Mutating a minibinder against a Halobacillus YwqH-like protein

The target is a YwqH-like family protein from Halobacillus, possibly a single domain of it.

Target sequence: MVENEYLIRSLTSDIWSLHNRMQSNMEDISRLEQAKFNILNEQDELAIQKRLVFEPELSPGTWTGKHSTEFLNIRSDIEQAYTNIINGRVESLLERITSEISRLQNVNASLSHSLESKQSQIDSMNNN

Starting binder sequence: SKELIKAEEGLGQLKRLKAAVAALKEVNFDDSEESKALEKEIEKAIKEIEEAIELVKKEIEMLQ

Structure prediction before any mutation:
């Protein structure tokens, strides 16, 4: 009787800890999903901007000499930076965010099973 | 002038992407090497666009 009371108290504390961890993970998942959505939207807008900014203009006006070449070199560097950002860095970051969401979901599945096991133990002790 | 408007729009979009990436710090995700590398690439692109803007301004002034 006294030993069951101690064990039930310990299991109840464990259950509250599991609930708190699961809630914290769900909040992290929600915030990661929102961040992923925001980053995807900005990636899409950058892809549109890249197409609009770097299409050739056929009438450059009075561009001559050194400054014309310097501008074209800078424009080429900017285009490469946009490509690296859109196709490389952002895609890699989105993959990592997606993997973290999956990891947290799997952790919560495991925590849920542990919680159910501890509740069953409490139920068994009380039905004795 | 049209090129300046496009460059300003590009700066704005890059700054918003940088802010969206920085928000990952609020979810305890920010320690990833990828987010730091992306922020550096965004800062590089911003600096290069600012250089292009200054070059265009110099050309306009020299024509006057």
């Amino acid at each position: 009787m006294v030993e069951n009371e101690y064990l039930i108290r310990s299991l109840t504390s464990d259950i509250w800890s599991l609930h708190n961890r699961m809630q914290s993970n769900m909040e992290d998942i929600s915030r990661l999903e929102q961040a992923k959505f925001n980053i995807l939207n900005e990636q899409d807008e950058l892809a549109i901007q890249k197409r609009l900014v770097f299409e050739p203009e056929l009438s450059p006006g009075t561009w001559t000499g050194k400054h014309s070449t310097e501008f074209l070199n800078i424009r080429s560097d900017i285009e490469q930076a946009y490509t690296n950002i859109i196709n490389g860095r952002v895609e890699s970051l989105l993959e990592r965010i997606t993997s973290e969401i999956s990891r947290l979901q799997n952790v919560n599945a495991s925590l849920s099973h542990s919680l159910e096991s501890k509740q069953s133990q409490i139920d068994s002790m009380n039905n004795n | 002038s049209k090129e300046l408007i496009k460059a300003e729009e590009g700066l704005g979009q890059l700054k918003r992407l940088k802010a969206a990436v920085a928000a990952l710090k609020e979810v305890n995700f920010d320690d990833s090497e990828e987010s730091k590398a992306l922020e550096k690439e965004i800062e590089k692109a911003i600096k290069e666009i600012e250089e292009a803007i200054e070059l265009v301004k110099k050309e306009i002034e020299m024509l006057q």

All structures and binding outcomes here are predictions from computer models, not measurements.

Once Q13→F/A45→S is introduced, the predicted interaction weakens greatly. In the starting binder, Q13 on helix 1 lies against target E45 and Q49, while A45 on helix 2 only grazes target A81 and I85. The mutant has no reliable modelled placement, so neither mutation can be singled out. The starting binder remains the parent sequence.

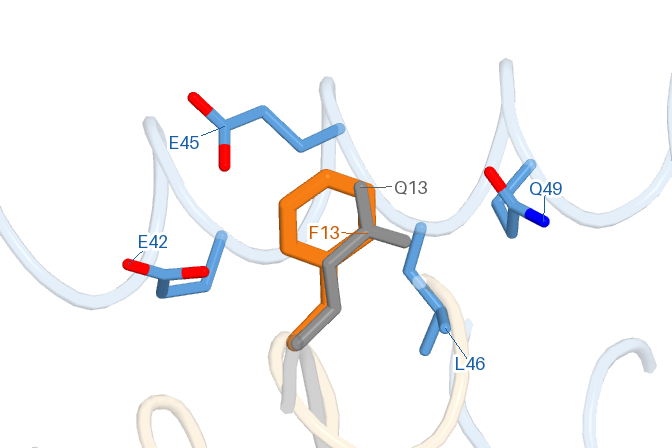
Q13→F near target E42, E45, L46 and Q49, with the old side chain gray, the new one orange and target residues blue. Here and below, any dashes link polar atoms that lie close in one sampled model; a bond that most other predictions lack is treated as absent in the text.

Looking at L24→M/M62→L/L63→I, the predicted binding verdict is unfavorable. Binder L24, on helix 1, sits among target I39, L93 and I97. Methionine keeps I97 and reaches A35 but loses the other hydrophobic partners. Binder positions 62 and 63 make no consistent contact before or after, so a poorer fit at 24 is the likeliest cause.

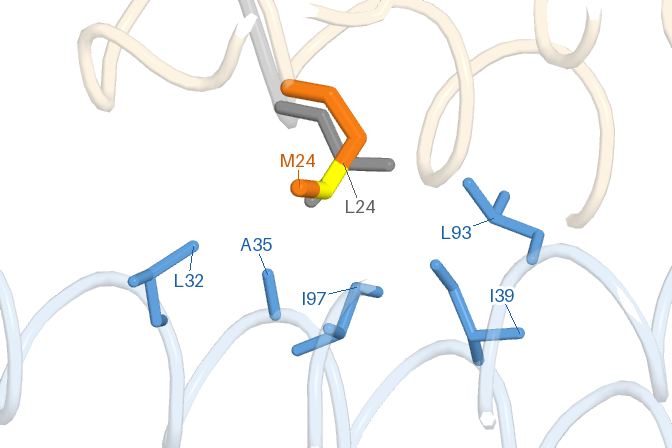
L24→M among target L32, A35, I39, L93 and I97.

In silico, the affinity of L17→Y/L24→W/E26→W declines sharply relative to the parent sequence. On helix 1, L17 meets target E42 and L46, L24 fills its hydrophobic site, and E26 skims target R31. No trustworthy complex emerges for the mutant. Aromatic rings may be too bulky where the leucines fit, though the mutations are not separated.

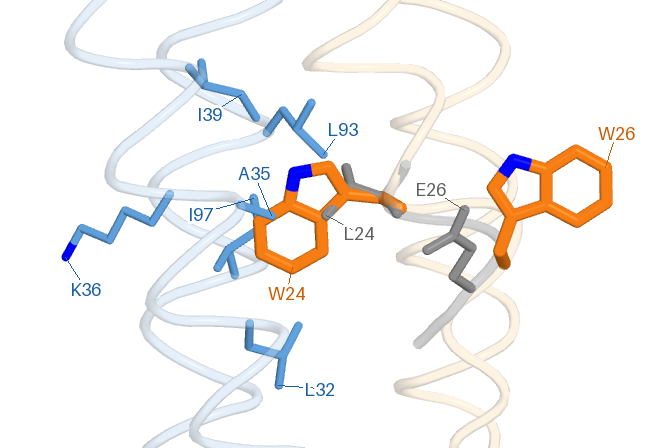
L24→W and E26→W near target L32, A35, K36, I39, L93 and I97.

S32→Y/A52→Y/M62→T greatly improves predicted binding. Binder A52, on helix 2, reaches only target F71, whereas tyrosine spreads across F71, I74, R75 and I78. Its ring plausibly covers hydrophobic surface that alanine leaves open. Binder loop position 32 loses a faint touch on target L93 and R96, and position 62 stays off the interface. Elsewhere, binder Q13 gains hydrogen bonds to target E42. Y52 is the likeliest contributor, though it is not isolated. This mutant becomes the parent sequence.

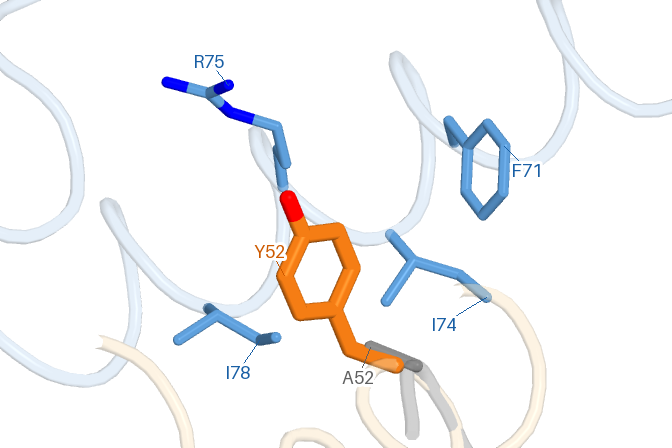
A52→Y beside target F71, I74, R75 and I78.

The expectation is that E41→I/E59→A weakens binding. Both sit on helix 2. Isoleucine at 41 lies against target I85 and R89 but cannot keep the glutamate's salt bridge to R89. Alanine at 59 gives up target W63 and hardly reaches F71. Either the lost charge pair or the shorter side chain could account for the decline.

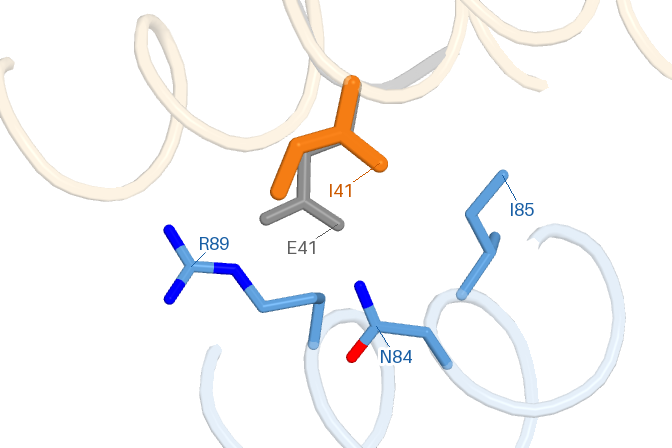
E41→I near target N84, I85 and R89.

For A20→G/E34→Y/L55→A, the computed verdict is a severely impaired binder. On helix 1, glycine at 20 nearly lets go of target I39, and glycine also tends to destabilize helices. On helix 2, L55 covers target H67, E70, F71 and I74, of which alanine keeps only F71. Binder Y34 trades the glutamate's hydrogen bond to target S92 for one to the R89 backbone and touches more surface, apparently without offsetting the two truncations.

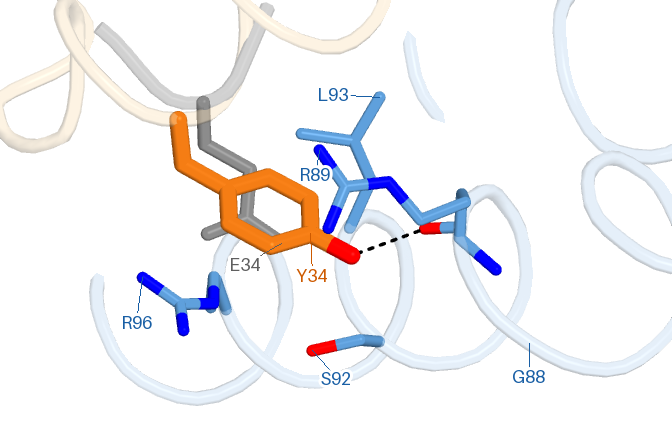
E34→Y beside target G88, R89, S92, L93 and R96.

With L14→K/E34→M in place, the modelled interaction becomes much weaker. Binder L14, on helix 1, rests against target L46 and Y82, and binder E34 hydrogen-bonds to target S92. The mutant cannot be placed with confidence. A charge in the leucine's hydrophobic site is plausibly costly, but methionine also removes the hydrogen-bonding carboxylate at 34.

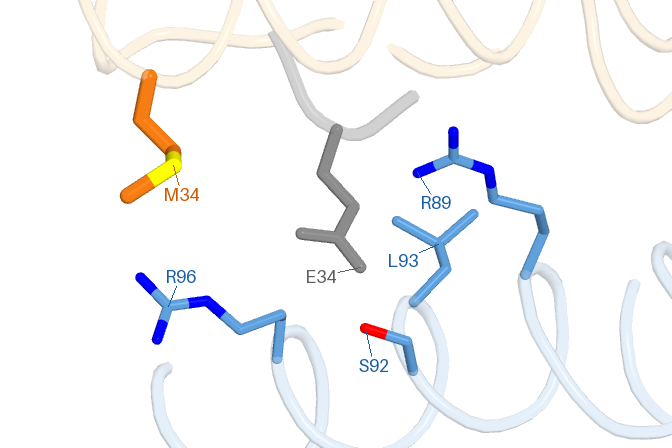
E34→M, with the mutant laid onto the parent pose, near target R89, S92, L93 and R96.

For L17→F/A20→F/N28→D, the predicted verdict is strongly unfavorable. Binder F17 adds target L46 to the leucine's E42 and V90, and binder F20 extends from target I39 to A35 and N38. However, binder K6 loses its contacts with target L52 and V53, so the rings may be displacing helix 1. The new loop aspartate also puts a negative charge near the target's own D28.

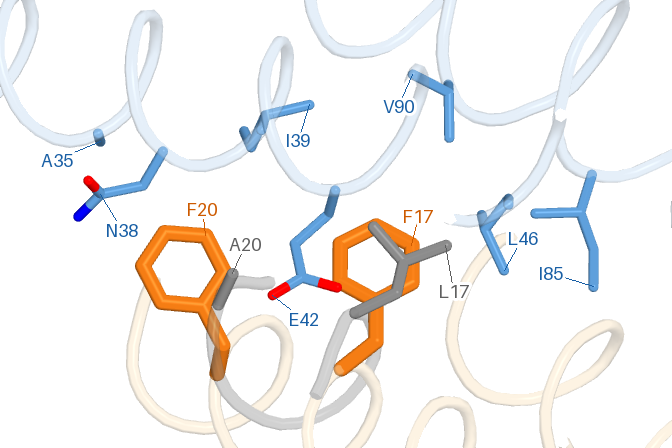
L17→F and A20→F near target A35, N38, I39, E42, L46, I85 and V90.

The computed affinity of K6→I/I53→E improves over the parent sequence. Binder K6, early in helix 1, hydrogen-bonds to the target L52 backbone and touches L52 and V53. Isoleucine instead makes a hydrogen bond from its own backbone to target Q49. Position 53, on helix 2, has no stable contact either way. The binder shifts, bringing its R16, A20 and V21 against target E42, N38 and I39, respectively. The local contacts do not explain the gain. This mutant becomes the parent sequence.

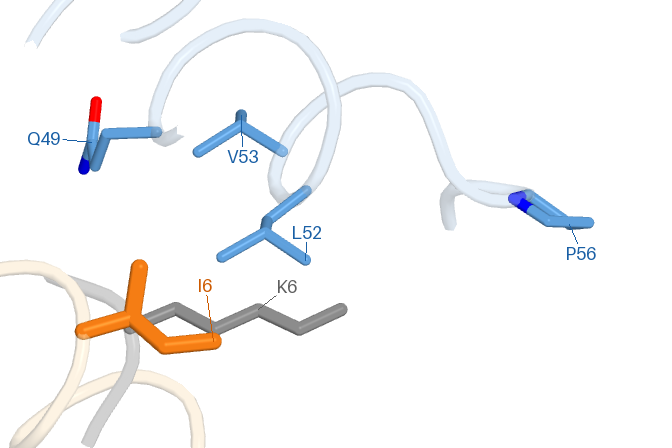
K6→I near target Q49, L52, V53 and P56.

R16→K/E26→Q is predicted to weaken binding greatly. Binder R16, on helix 1, forms salt bridges with target E42 and E45, and binder E26 brushes target D28 and R31. The mutant adopts a different pose in which neither new residue holds a contact. Such conservative changes do not readily explain so large a rearrangement.

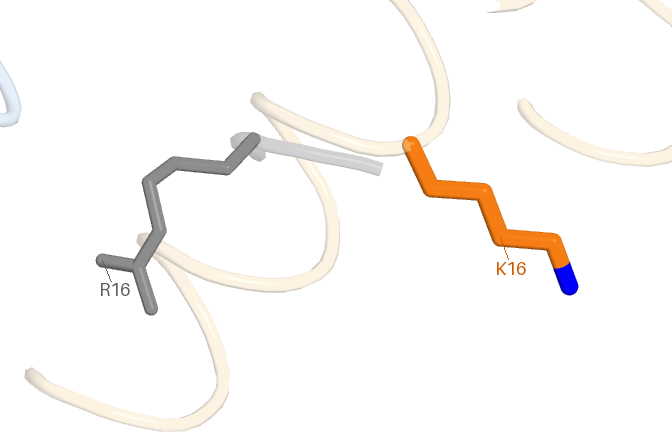
R16→K, with the old binder laid onto the new pose and no target residue close enough to draw.

The models suggest that E26→Q/Y32→S/T62→M leaves binding about the same. Binder Q26 stays marginal, near target R31. In the shifted parent pose, binder Y32 lies against target R103, and serine keeps that contact while adding a hydrogen bond. Binder M62 extends the threonine's contact with target F71 to H67 and E70. Restoring the starting residues at 32 and 62 costs little, which points to Y52 as the source of the earlier large gain. The parent sequence stays.

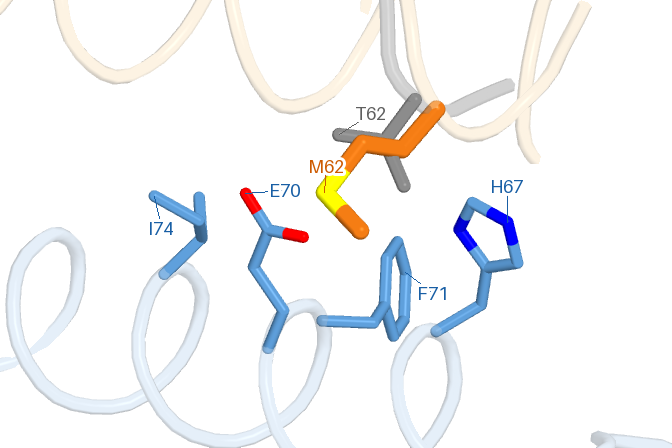
T62→M beside target H67, E70, F71 and I74.

For R16→K/Y32→S, the computed verdict is an equivalent binder. Binder K16 still touches target E42 but loses the salt bridges, while binder S32 again hydrogen-bonds to target R103. K16 and Q26 are thus each tolerated alongside S32, so neither is clearly responsible for the loss seen when they are paired.

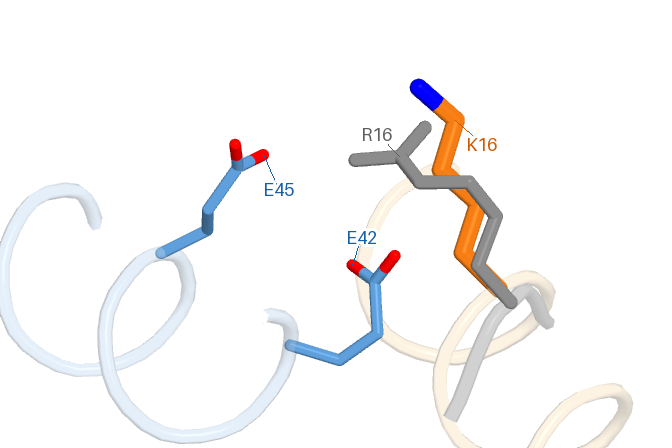
R16→K near target E42 and E45.

Once I6→K/Y32→S is introduced, the predicted interaction persists essentially unaltered. Binder K6 keeps the backbone hydrogen bond to target Q49, which needs no particular side chain, and binder S32 holds target R103. Isoleucine therefore looks dispensable, hinting that E53 underlies their joint gain, perhaps indirectly.

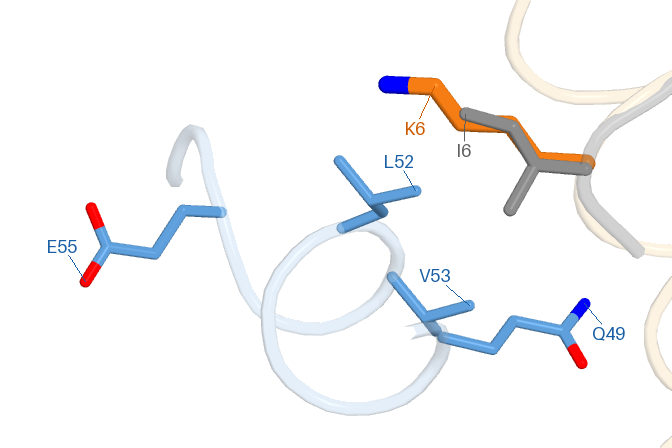
I6→K near target Q49, L52, V53 and E55.

Looking at I6→K/K44→E, the predicted verdict is neutral. Binder K6 keeps target Q49 and regains L52 and V53. On helix 2, K44 sits near the like-charged target R89, and glutamate turns this into a salt bridge. The lack of benefit may reflect that binder E41 and E48 already pair with that arginine in the parent sequence.

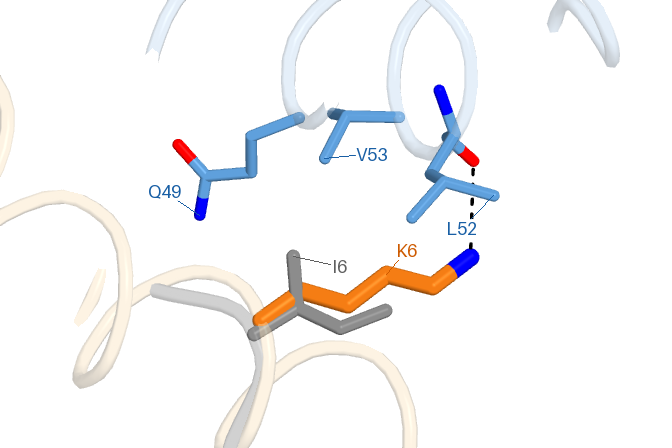
I6→K beside target Q49, L52 and V53.

In silico, the affinity of Y32→S/L55→I is on par with the parent sequence. Binder S32 again hydrogen-bonds to target R103. Binder L55 now lies against target D77 and I78, and isoleucine keeps both, as might be expected of a hydrophobic side chain of equal size.

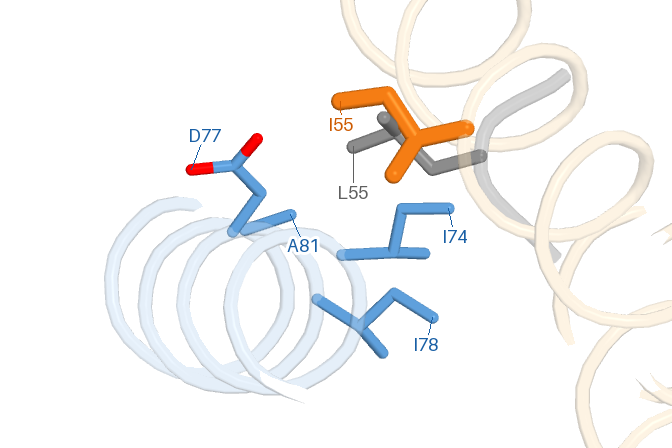
L55→I near target I74, D77, I78 and A81.

I6→N/K44→D has no appreciable effect on predicted binding. Binder N6 preserves the backbone hydrogen bond to target Q49 and touches V53. The short aspartate at 44 scarcely reaches target R89. Neither position seems sensitive to the side chains tried.

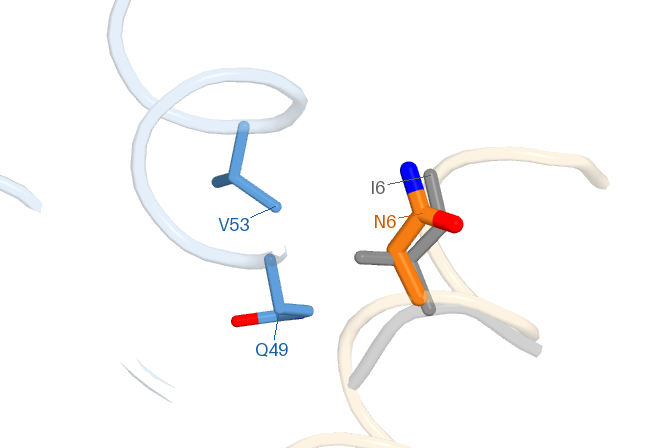
I6→N beside target Q49 and V53.

The expectation is that A20→G/N28→D weakens binding substantially. Binder A20 nestles against target N38 and I39, while glycine retains only a trace of the I39 contact. Binder N28 makes a backbone hydrogen bond to target D28, which disappears with aspartate, possibly through charge repulsion. The pose shifts, and binder V21 and L24 lose target I39 and L32, respectively. Both mutations also occur in earlier, much weaker mutants, but never alone.

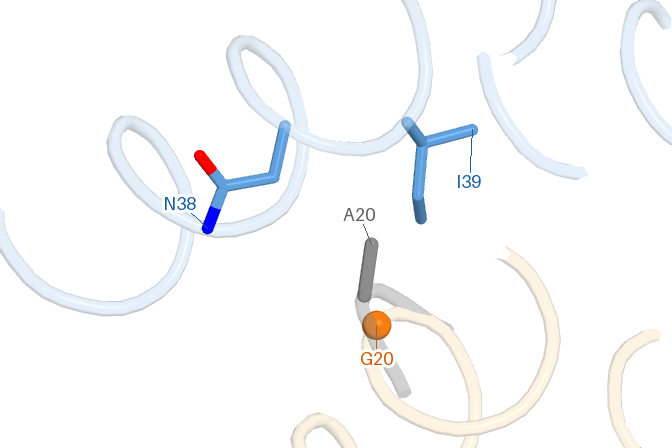
A20→G near target N38 and I39.

For E26→F/E48→F, the computed verdict is an impaired binder. Binder F26 makes no lasting contact. On helix 2, E48 lies against target I85 and forms a salt bridge with R89, whereas phenylalanine sits by I74, D77 and A81 in a shifted pose. Helix 1 also loses contacts with target L32, I39 and L46. The salt bridge may help hold the binder in register.

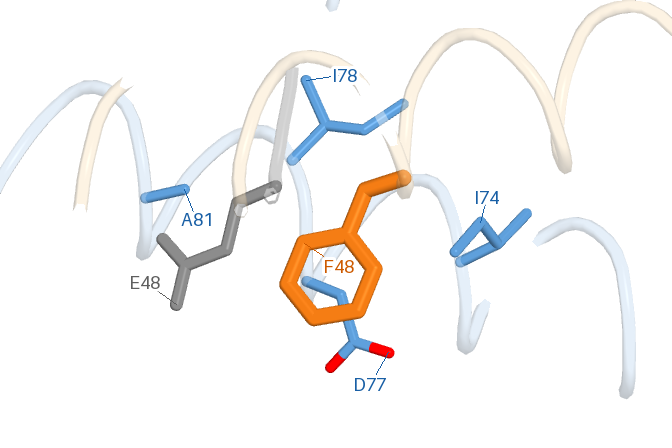
E48→F, with the old binder laid onto the new pose, near target I74, D77, I78 and A81.

The best design is the last parent sequence, carrying K6→I/S32→Y/A52→Y/I53→E/M62→T. It is predicted to bind far better than the starting binder, with a confidently modelled interface.

Final binder sequence: SKELIIAEEGLGQLKRLKAAVAALKEVNFDDYEESKALEKEIEKAIKEIEEYEELVKKEIETLQ

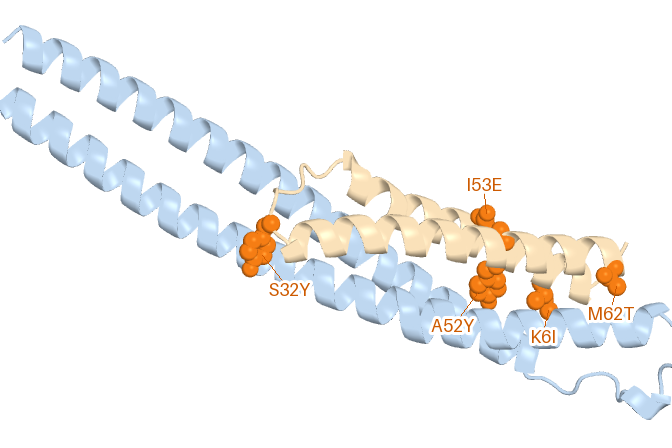
The final complex, with the target pale blue, the binder pale orange and side chains that differ from the start as orange spheres.

Against this target, the predictions favor compact aliphatic side chains along binder helix 1. L14, L17, A20, V21 and L24 together cover target L32, A35, I39, L46, L93 and I97, with binder Q13 and R16 meeting the more polar Q49, E42 and E45. On helix 2, they favor tyrosine at 52, which ends up against target A81, Y82, I85 and I86, and leucine or isoleucine at 55 against target I78. Binder glutamates at 41 and 48 suit target R89, and one at 59 suits R75. E53 is worth keeping, although its role is unexplained, while binder positions 6, 32, 44 and 62 tolerate variation.

The predictions disfavor aromatics at binder positions 13, 17, 20 and 24, methionine at 24, lysine at 14, glycine at 20, aspartate at 28, alanine at 55, and hydrophobic replacements for the glutamates at 34, 41, 48 and 59. Each of these warnings comes from combined mutations, so individual blame remains an inference.